User: The target is UPF0179 protein Msm_0285 from Methanobrevibacter smithii: MITLIGKDLAKKGNEFIFYGSVDECENCRFKASCVDSLEKNRKYKIIDVRDNEQKCPVHAENTVIPVEVDRSNITLLSSSKSIFEGSTFSYESADCDEECEYYDYCFPEGLVDGDKCIVLKNHGKHKGECKKGYKLNKLTLGFVI

The starting minibinder is: VEELIEEILELLRRGDLRAVFGRRGRREKRRFVRRLRELARPYGYREHALQRLRQFLIELFYKYGEKILDDEEAREEVRRRMRRFLRLIQ

Structure prediction before any mutation:
């Protein structure tokens, strides 16, 4: 995928969350290739950087650079029953207390309910106790288009 | 707008910037976002503008790092850029 990102973030290997557009983007000539190419609240990794600077008033340096991105893999503690490498499932977030000591490991940014995930790696069962009684595995997920 | 900028800078000063903007510290990130939302609400910023403000602050952290806290020149430049951004997305 191609998008435009702030100059300071435009480095190969950098990851970012796409938070959506603002009203100023509606009349932008790059709207289709910048904000419409990505899905809101998903995490992306920069795999290539172009050298064409463009002006953009909503970024800190008023400058964006075209980049090629892939959706980032996500490692989490998952209650999914689909745990074998190559398995697919639709992500559904559990309803958990934000004060849970594992909350940040179970609910990383970059996943949205309904996302079609593929298990890239199963790192094993989580040994800590889940207060909701879920069986948790540490998984690295990829995503199906 | 100037009052919101100073409140955001104070929030950054009180927070652990590495936790807020780094790979770890998602609890600190959630607390920061909650507090940022509370600070911005009286000024009428909608939720999507708030999320773009998060992105803007991440860009500033990538450029200046902890100099946002210690370096007067960096702080003044951050104020100038934040002022421009906040007026743009009103």
């Amino acid at each position: 995928m191609i998008t435009l990102i702030g100059k300071d973030l435009a480095k190969k290997g950098n990851e970012f969350i796409f938070y959506g557009s603002v009203d100023e983007c509606e009349n932008c000539r790059f709207k289709a290739s910048c904000v419409d190419s990505l899905e809101k609240n998903r995490k992306y990794k920069i795999i290539d950087v172009r050298d064409n600077e463009q002006k953009c008033p909503v970024h800190a340096e008023n400058t964006v650079i075209p980049v090629e991105v892939d959706r980032s893999n996500i490692t989490l503690l998952s209650s999914s029953k689909s745990i074998f490498e190559g398995s697919t499932f639709s992500y559904e977030s559990a309803d958990c207390d934000e004060e849970c000591e594992y909350y940040d490991y179970c609910f990383p940014e970059g996943l949205v309910d309904g996302d079609k995930c593929i298990v890239l790696k199963n790192h094993g069962k989580h040994k800590g106790e889940c207060k909701k009684g879920y069986k948790l595995n540490k998984l690295t997920l990829g995503f199906v288009i | 707008v100037e009052e919101l900028i100073e409140e955001i800078l104070e929030l950054l000063r009180r927070g652990d910037l590495r936790a807020v903007f780094g790979r770890r510290g998602r609890r600190e990130k959630r607390r920061f976002v909650r507090r940022l939302r509370e600070l911005a609400r009286p000024y009428g910023y909608r939720e999507h503008a708030l999320q773009r403000l998060r992105q803007f602050l991440i860009e500033l952290f990538y450029k200046y790092g902890e100099k946002i806290l210690d370096d007067e020149e960096a702080r003044e430049e951050v104020r100038r850029r934040m002022r421009r951004f906040l007026r743009l997305i009103q």

Model: Every structure and binding outcome here comes from prediction, and none is measured.

User: The first trial changes binder Arg34 to Glu, Leu60 to Ile and Lys63 to Arg. Arg34 has no steady contact, Leu60 rests on target Ala60, and Lys63 touches target Asp8 and forms a salt bridge with Glu61. Does this give better affinity than the starting design has?

Model: No, predicted affinity is poorer, so the starting design remains the current lead. The variant has no reliable pose, leaving no contacts to explain the loss.

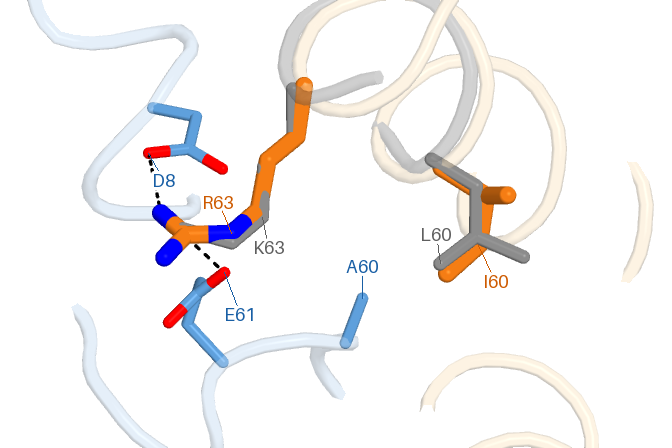
Lys63 to Arg and Leu60 to Ile, with old side chains gray, new ones orange, and target Asp8, Ala60 and Glu61 blue. The close-ups each come from a single predicted structure, whose polar contacts are dashed; the text counts only contacts that most of the models share.

User: Binder Arg26 lies against target Asp104, and Arg30 forms a salt bridge with it. What do Arg26 to Val and Arg30 to His do to the strength of the complex?

Model: Nothing notable is predicted, and neither is kept. Val26 still meets target Asp104 and hydrogen-bonds to it through its own backbone, while His30 grazes target Glu98 and Tyr103. A new salt bridge from binder Lys29 to target Glu109 may offset the lost one.

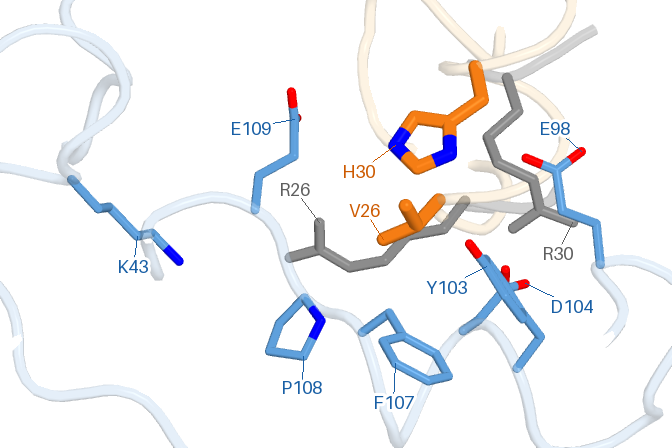
Arg26 to Val and Arg30 to His near target Glu98, Tyr103 and Asp104.

User: How do Arg27 to Asn and Arg81 to Asn change affinity? Arg27 skims target Glu98, Cys100 and Asp104, while Arg81 pairs with target Glu61 and hydrogen-bonds to the Ala60 backbone.

Model: They probably raise it greatly, according to the prediction, and this becomes the current lead. Asn27 hardly touches the target, but Asn81 hydrogen-bonds to both backbone and side chain of target Glu61. Binder Tyr64 now bonds to that glutamate too. The compact amide may allow a closer fit, though its effect is not isolated.

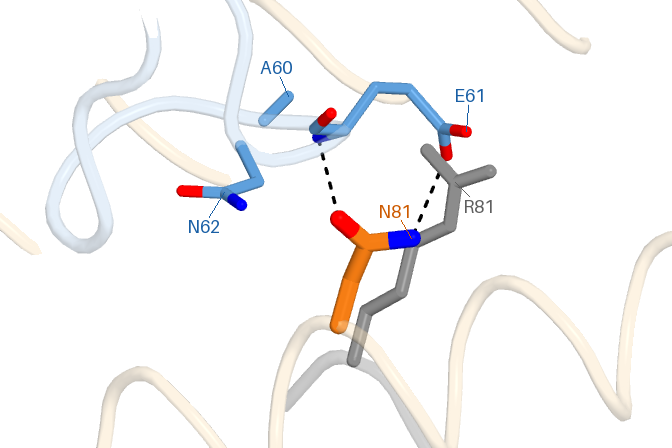
Arg81 to Asn beside target Ala60, Glu61 and Asn62.

User: Characterise the outcome of Asn27 to Arg, Gln55 to Val and Asn81 to Arg. The old residues respectively brush target Asp104, lean on Tyr19 and bond to Glu61.

Model: Predicted binding is severely impaired, so the current lead stands. Val55 still meets target Tyr19, Arg27 stays marginal, and Arg81 resumes its earlier contacts. Losing the Asn81 hydrogen bonds is a plausible cause, although Val55 may contribute.

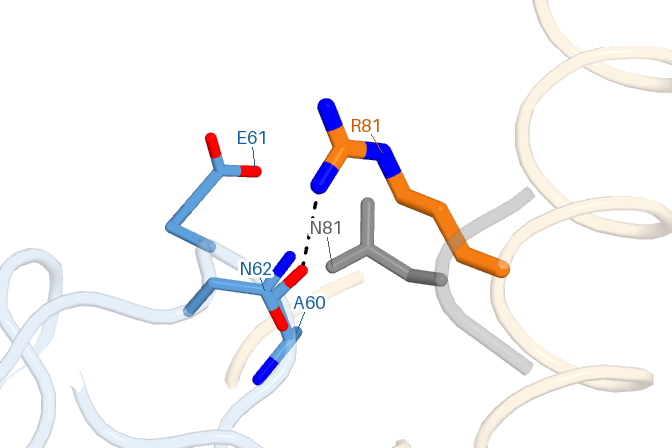
Asn81 to Arg beside target Ala60, Glu61 and Asn62.

User: Do Gly25 to Leu, Lys29 to Val and Glu59 to Asp disrupt association? Only Glu59 has steady contacts, touching target Leu9 and hydrogen-bonding to target His59 and the Ala60 backbone.

Model: Yes, modelled association is badly disrupted, and all three are dropped. No dependable pose emerges. Aspartate may be too short to reach glutamate's partners, but the other mutations could also matter.

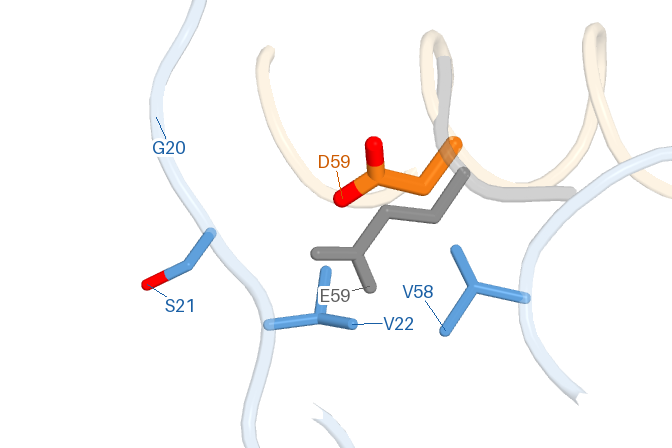
Glu59 to Asp, with the old binder overlaid on the new pose near target Gly20, Ser21, Val22 and Val58.

User: Do Gly25 to Tyr and Arg52 to Asn make a better binder? Gly25 has no regular partner, while Arg52 touches target Val22 and hydrogen-bonds to the Gly20 backbone.

Model: No, a slightly worse one is predicted, so neither stays. Tyr25 finds no partner either. Asn52 keeps target Val22 but lacks the backbone bond, which may account for the small cost.

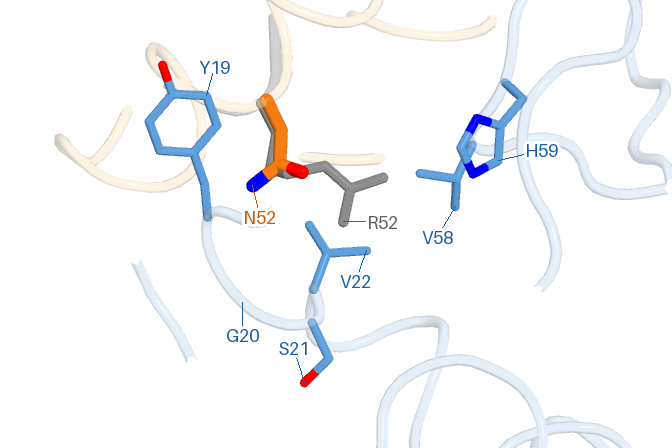
Arg52 to Asn near target Tyr19, Gly20 and Val22.

User: Do Arg46 to Ile, Glu59 to Tyr and Lys63 to Arg give better affinity than the current lead has? Arg46 has no lasting contact, Glu59 bonds to target His59 and Ala60, and Lys63 meets target Asp8 and Glu61.

Model: No, computed affinity is far poorer, and they are discarded. The pose is too uncertain to read. Both replacements of binder Glu59 accompany large losses, suggesting that its length and charge matter together, though neither is tested alone.

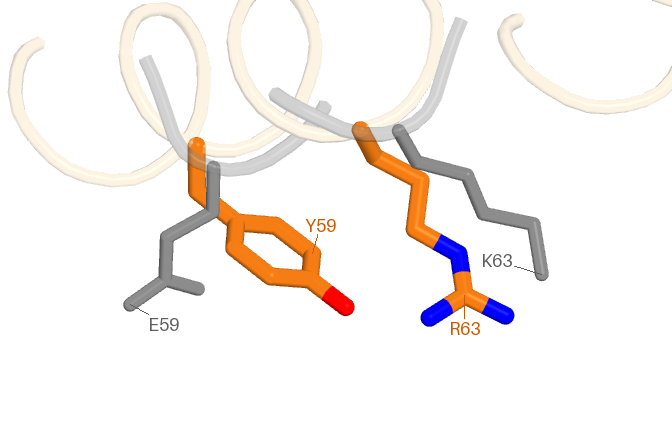
Glu59 to Tyr and Lys63 to Arg, with the old binder overlaid on the new pose and no target residue close enough to draw.

User: What do Asn27 to Arg and Arg30 to Leu do to the complex's strength? Asn27 only grazes target Asp104, and Arg30 skims target Glu98 and Tyr103.

Model: Nothing notable in the prediction, so the current lead holds. Both new residues rest on target Glu98 and Tyr103, and Arg27 bonds to the target backbone at Glu99 and Cys100. Extra contacts here seem to add little. Tolerance of Arg27 also points toward Asn81 as the source of the earlier gain.

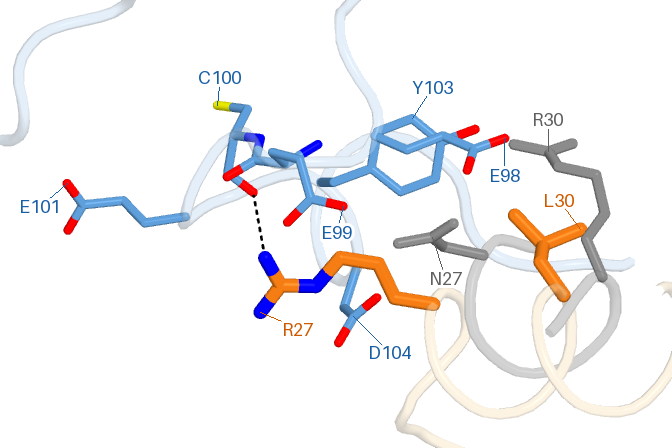
Asn27 to Arg and Arg30 to Leu near target Glu98, Glu99, Cys100 and Tyr103.

User: How do Arg26 to Val and Asn27 to Glu change affinity? Both old residues lightly touch target Asp104, and Arg26 also brushes target Pro108.

Model: They are expected to raise it slightly, giving a new current lead. Val26 settles against target Asp104, while Glu27 scarcely reaches it. Binder Lys63 loses its salt bridge, so the contacts do not clearly explain the gain.

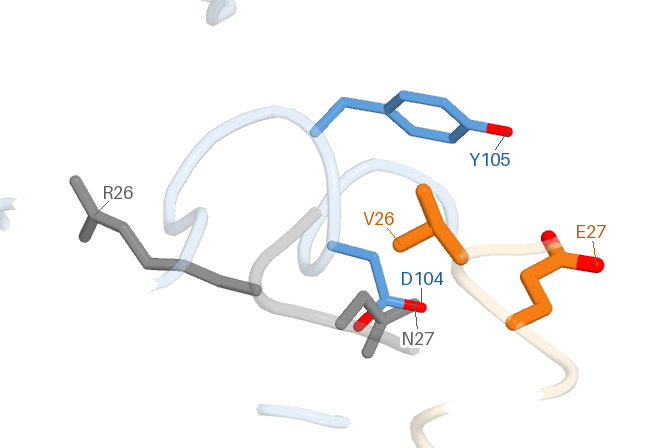
Arg26 to Val and Asn27 to Glu, with the old binder overlaid on the new pose near target Asp104 and Tyr105.

User: Characterise the outcome of Gln51 to Glu and Lys63 to Glu. Gln51 sits against target Tyr19, and Lys63 against target Asp8 and Glu61.

Model: Modelled binding is greatly impaired, and neither is kept. There is no trustworthy pose. Placing Glu63 beside two target acids plausibly causes repulsion, although Glu51 may share the blame.

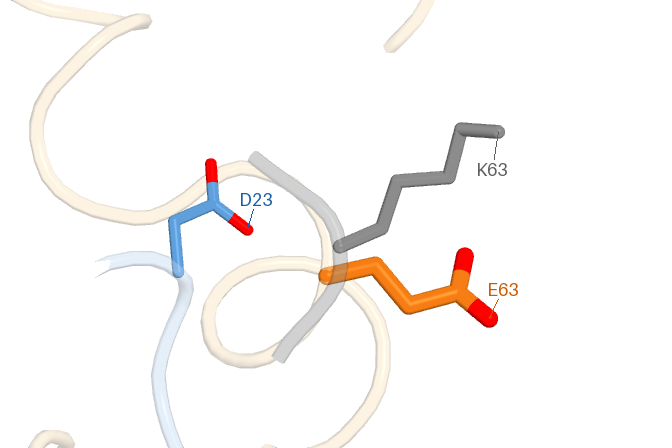
Lys63 to Glu, with the old binder overlaid on the new pose near target Asp23.

User: Do Gln51 to Met, Arg52 to Met and Ile89 to Val disrupt association? Gln51 touches target Tyr19, Ile89 touches target Val22, and Arg52 meets both while bonding to the target Gly20 backbone.

Model: No, predicted association is slightly promoted, and this becomes the current lead. Met51 and Val89 keep the same partners, while Met52 lies along target Gly20, Ser21 and Val22. Its long nonpolar chain may make up for the lost hydrogen bond in a way the shorter asparagine cannot.

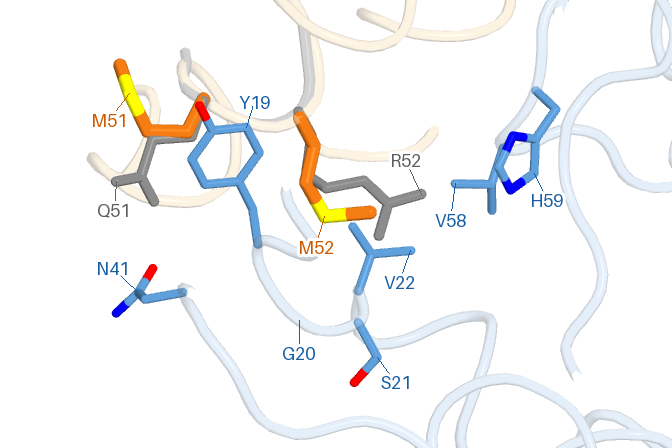
Arg52 to Met and Gln51 to Met along target Tyr19, Gly20, Ser21 and Val22.

User: Do Tyr62 to Ile and Leu88 to Ile make a better binder? Tyr62 covers target Asp8, Leu9 and Asn14, and Leu88 covers target Glu24, Pro57 and Val58.

Model: No, the prediction is a worse one, so both are dropped. Ile62 no longer reaches target Asn14, and Ile88 loses target Glu24. Isoleucine branches close to the backbone and probably lacks the reach for one or both sites.

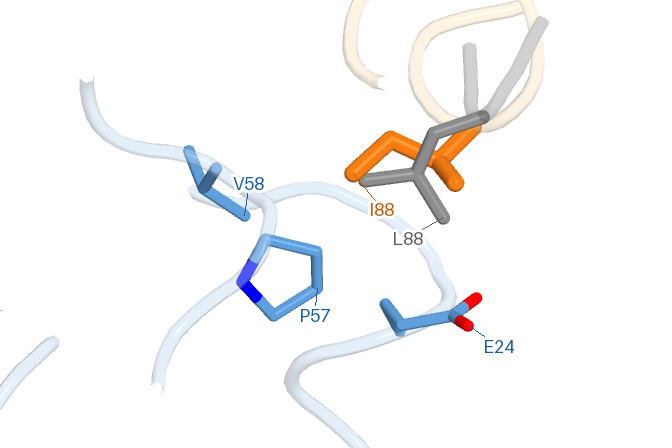
Leu88 to Ile beside target Glu24, Pro57 and Val58.

User: Val26 contacts target Asp104, and Met51 contacts target Tyr19. Do Val26 to Arg and Met51 to Gln improve on the current lead's affinity?

Model: No, computed affinity is about equal, and the current lead stays. Gln51 keeps target Tyr19, and Arg26 adds hydrogen bonds to target Tyr105 and the Glu101 backbone. Both positions appear tolerant, so the earlier small gains may owe more to the accompanying mutations.

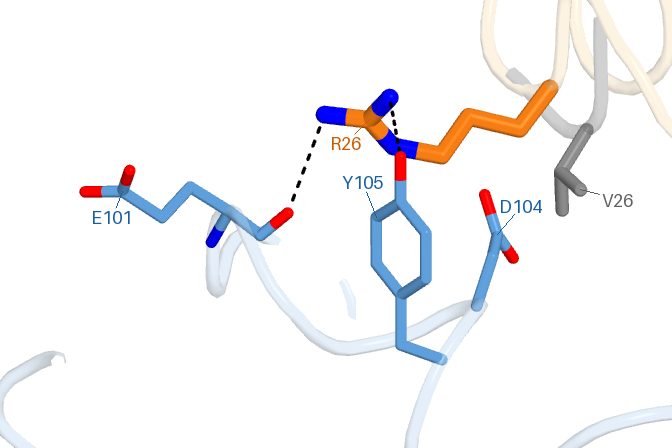
Val26 to Arg near target Glu101, Asp104 and Tyr105.

User: What do Arg54 to Glu and Tyr62 to Lys do to the complex? Arg54 hydrogen-bonds to target Tyr19 and forms a salt bridge with Glu109, while Tyr62 spans target Asp8, Leu9 and Asn14.

Model: They are predicted to weaken it greatly and are rejected. Glu54 still bonds to target Tyr19 but faces the like charge of Glu109, and Lys62 retains only target Leu9. Repulsion and lost aromatic packing could both contribute.

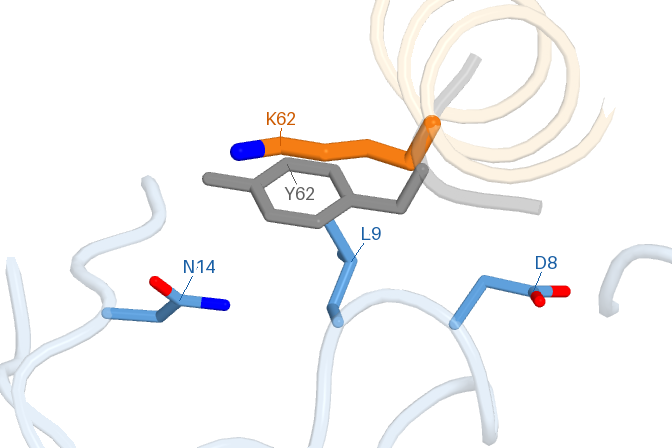
Tyr62 to Lys beside target Asp8, Leu9 and Asn14.

User: How do Arg46 to Ala and Tyr64 to Asn change affinity? Arg46 just brushes target Asp23, while Tyr64 lies against target Glu61 and hydrogen-bonds to it.

Model: They probably lower it sharply, by the prediction, so the current lead remains. Neither new residue holds a steady contact. Since Arg46 is marginal, the likelier cause is that Asn64 falls short of target Glu61.

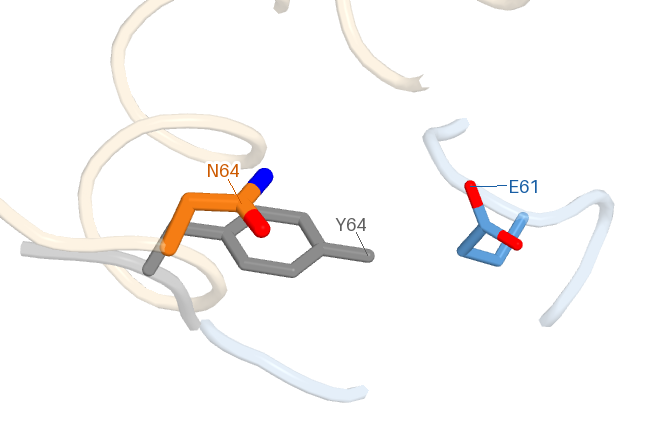
Tyr64 to Asn near target Glu61.

User: Characterise the outcome of Arg30 to Asn, Leu60 to Tyr and Leu88 to Asn. Arg30 pairs with target Asp104, Leu60 rests on target Ala60, and Leu88 meets target Glu24, Pro57 and Val58.

Model: Predicted binding is heavily impaired, and none is kept. Without a reliable pose the cause is uncertain, but Tyr60 may crowd its site, and polar Asn88 may suit a largely nonpolar patch poorly.

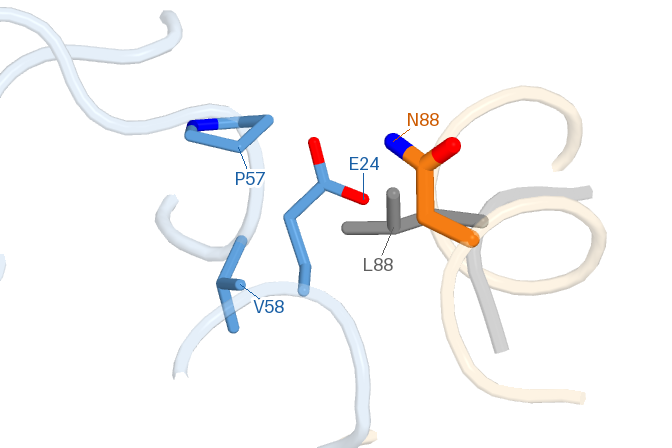
Leu88 to Asn with target Glu24, Pro57 and Val58.

User: Which design is best overall?

Model: The current lead, which has a confidently modelled interface and is predicted to bind far better than the start. It carries Arg26 to Val, Arg27 to Glu, Gln51 to Met, Arg52 to Met, Arg81 to Asn and Ile89 to Val: VEELIEEILELLRRGDLRAVFGRRGVEEKRRFVRRLRELARPYGYREHALMMLRQFLIELFYKYGEKILDDEEAREEVRRNMRRFLRLVQ

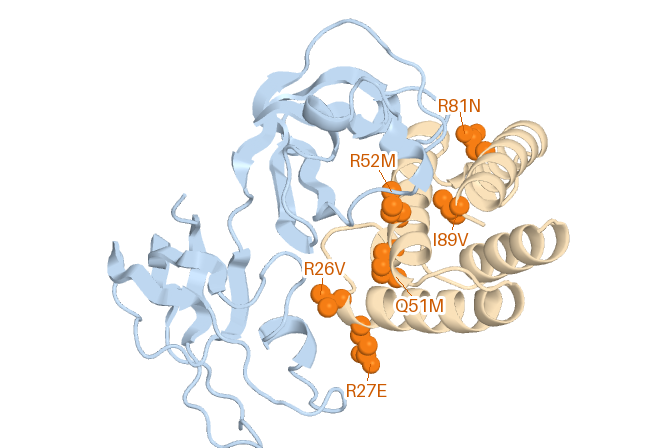
The final complex, with the target pale blue, the binder pale orange and side chains that differ from the start as orange spheres.

User: What does this target want from a binder?

Model: The mutations come in groups, so individual roles are inferred. The predictions favor an interface carried by the binder's fourth and fifth helices, with hydrogen bonds from Asn81 and Tyr64 to target Glu61, and from Glu59 to target His59 and the Ala60 backbone. They also favor positive charges facing target acids: Arg54 by Glu109, and Lys63 by Asp8 and Glu61.

For packing, they favor binder leucines at 60 and 88 against target Ala60 and Pro57 to Val58, aromatic Tyr62 over target Leu9, and a long side chain at 52 along target Gly20 to Val22. Binder positions 26, 27 and 30 appear more forgiving.

The changes to avoid, on these predictions, are acids at binder 54 or 63, replacing Glu59, arginine at 81, and side chains with less reach at 62, 64 or 88.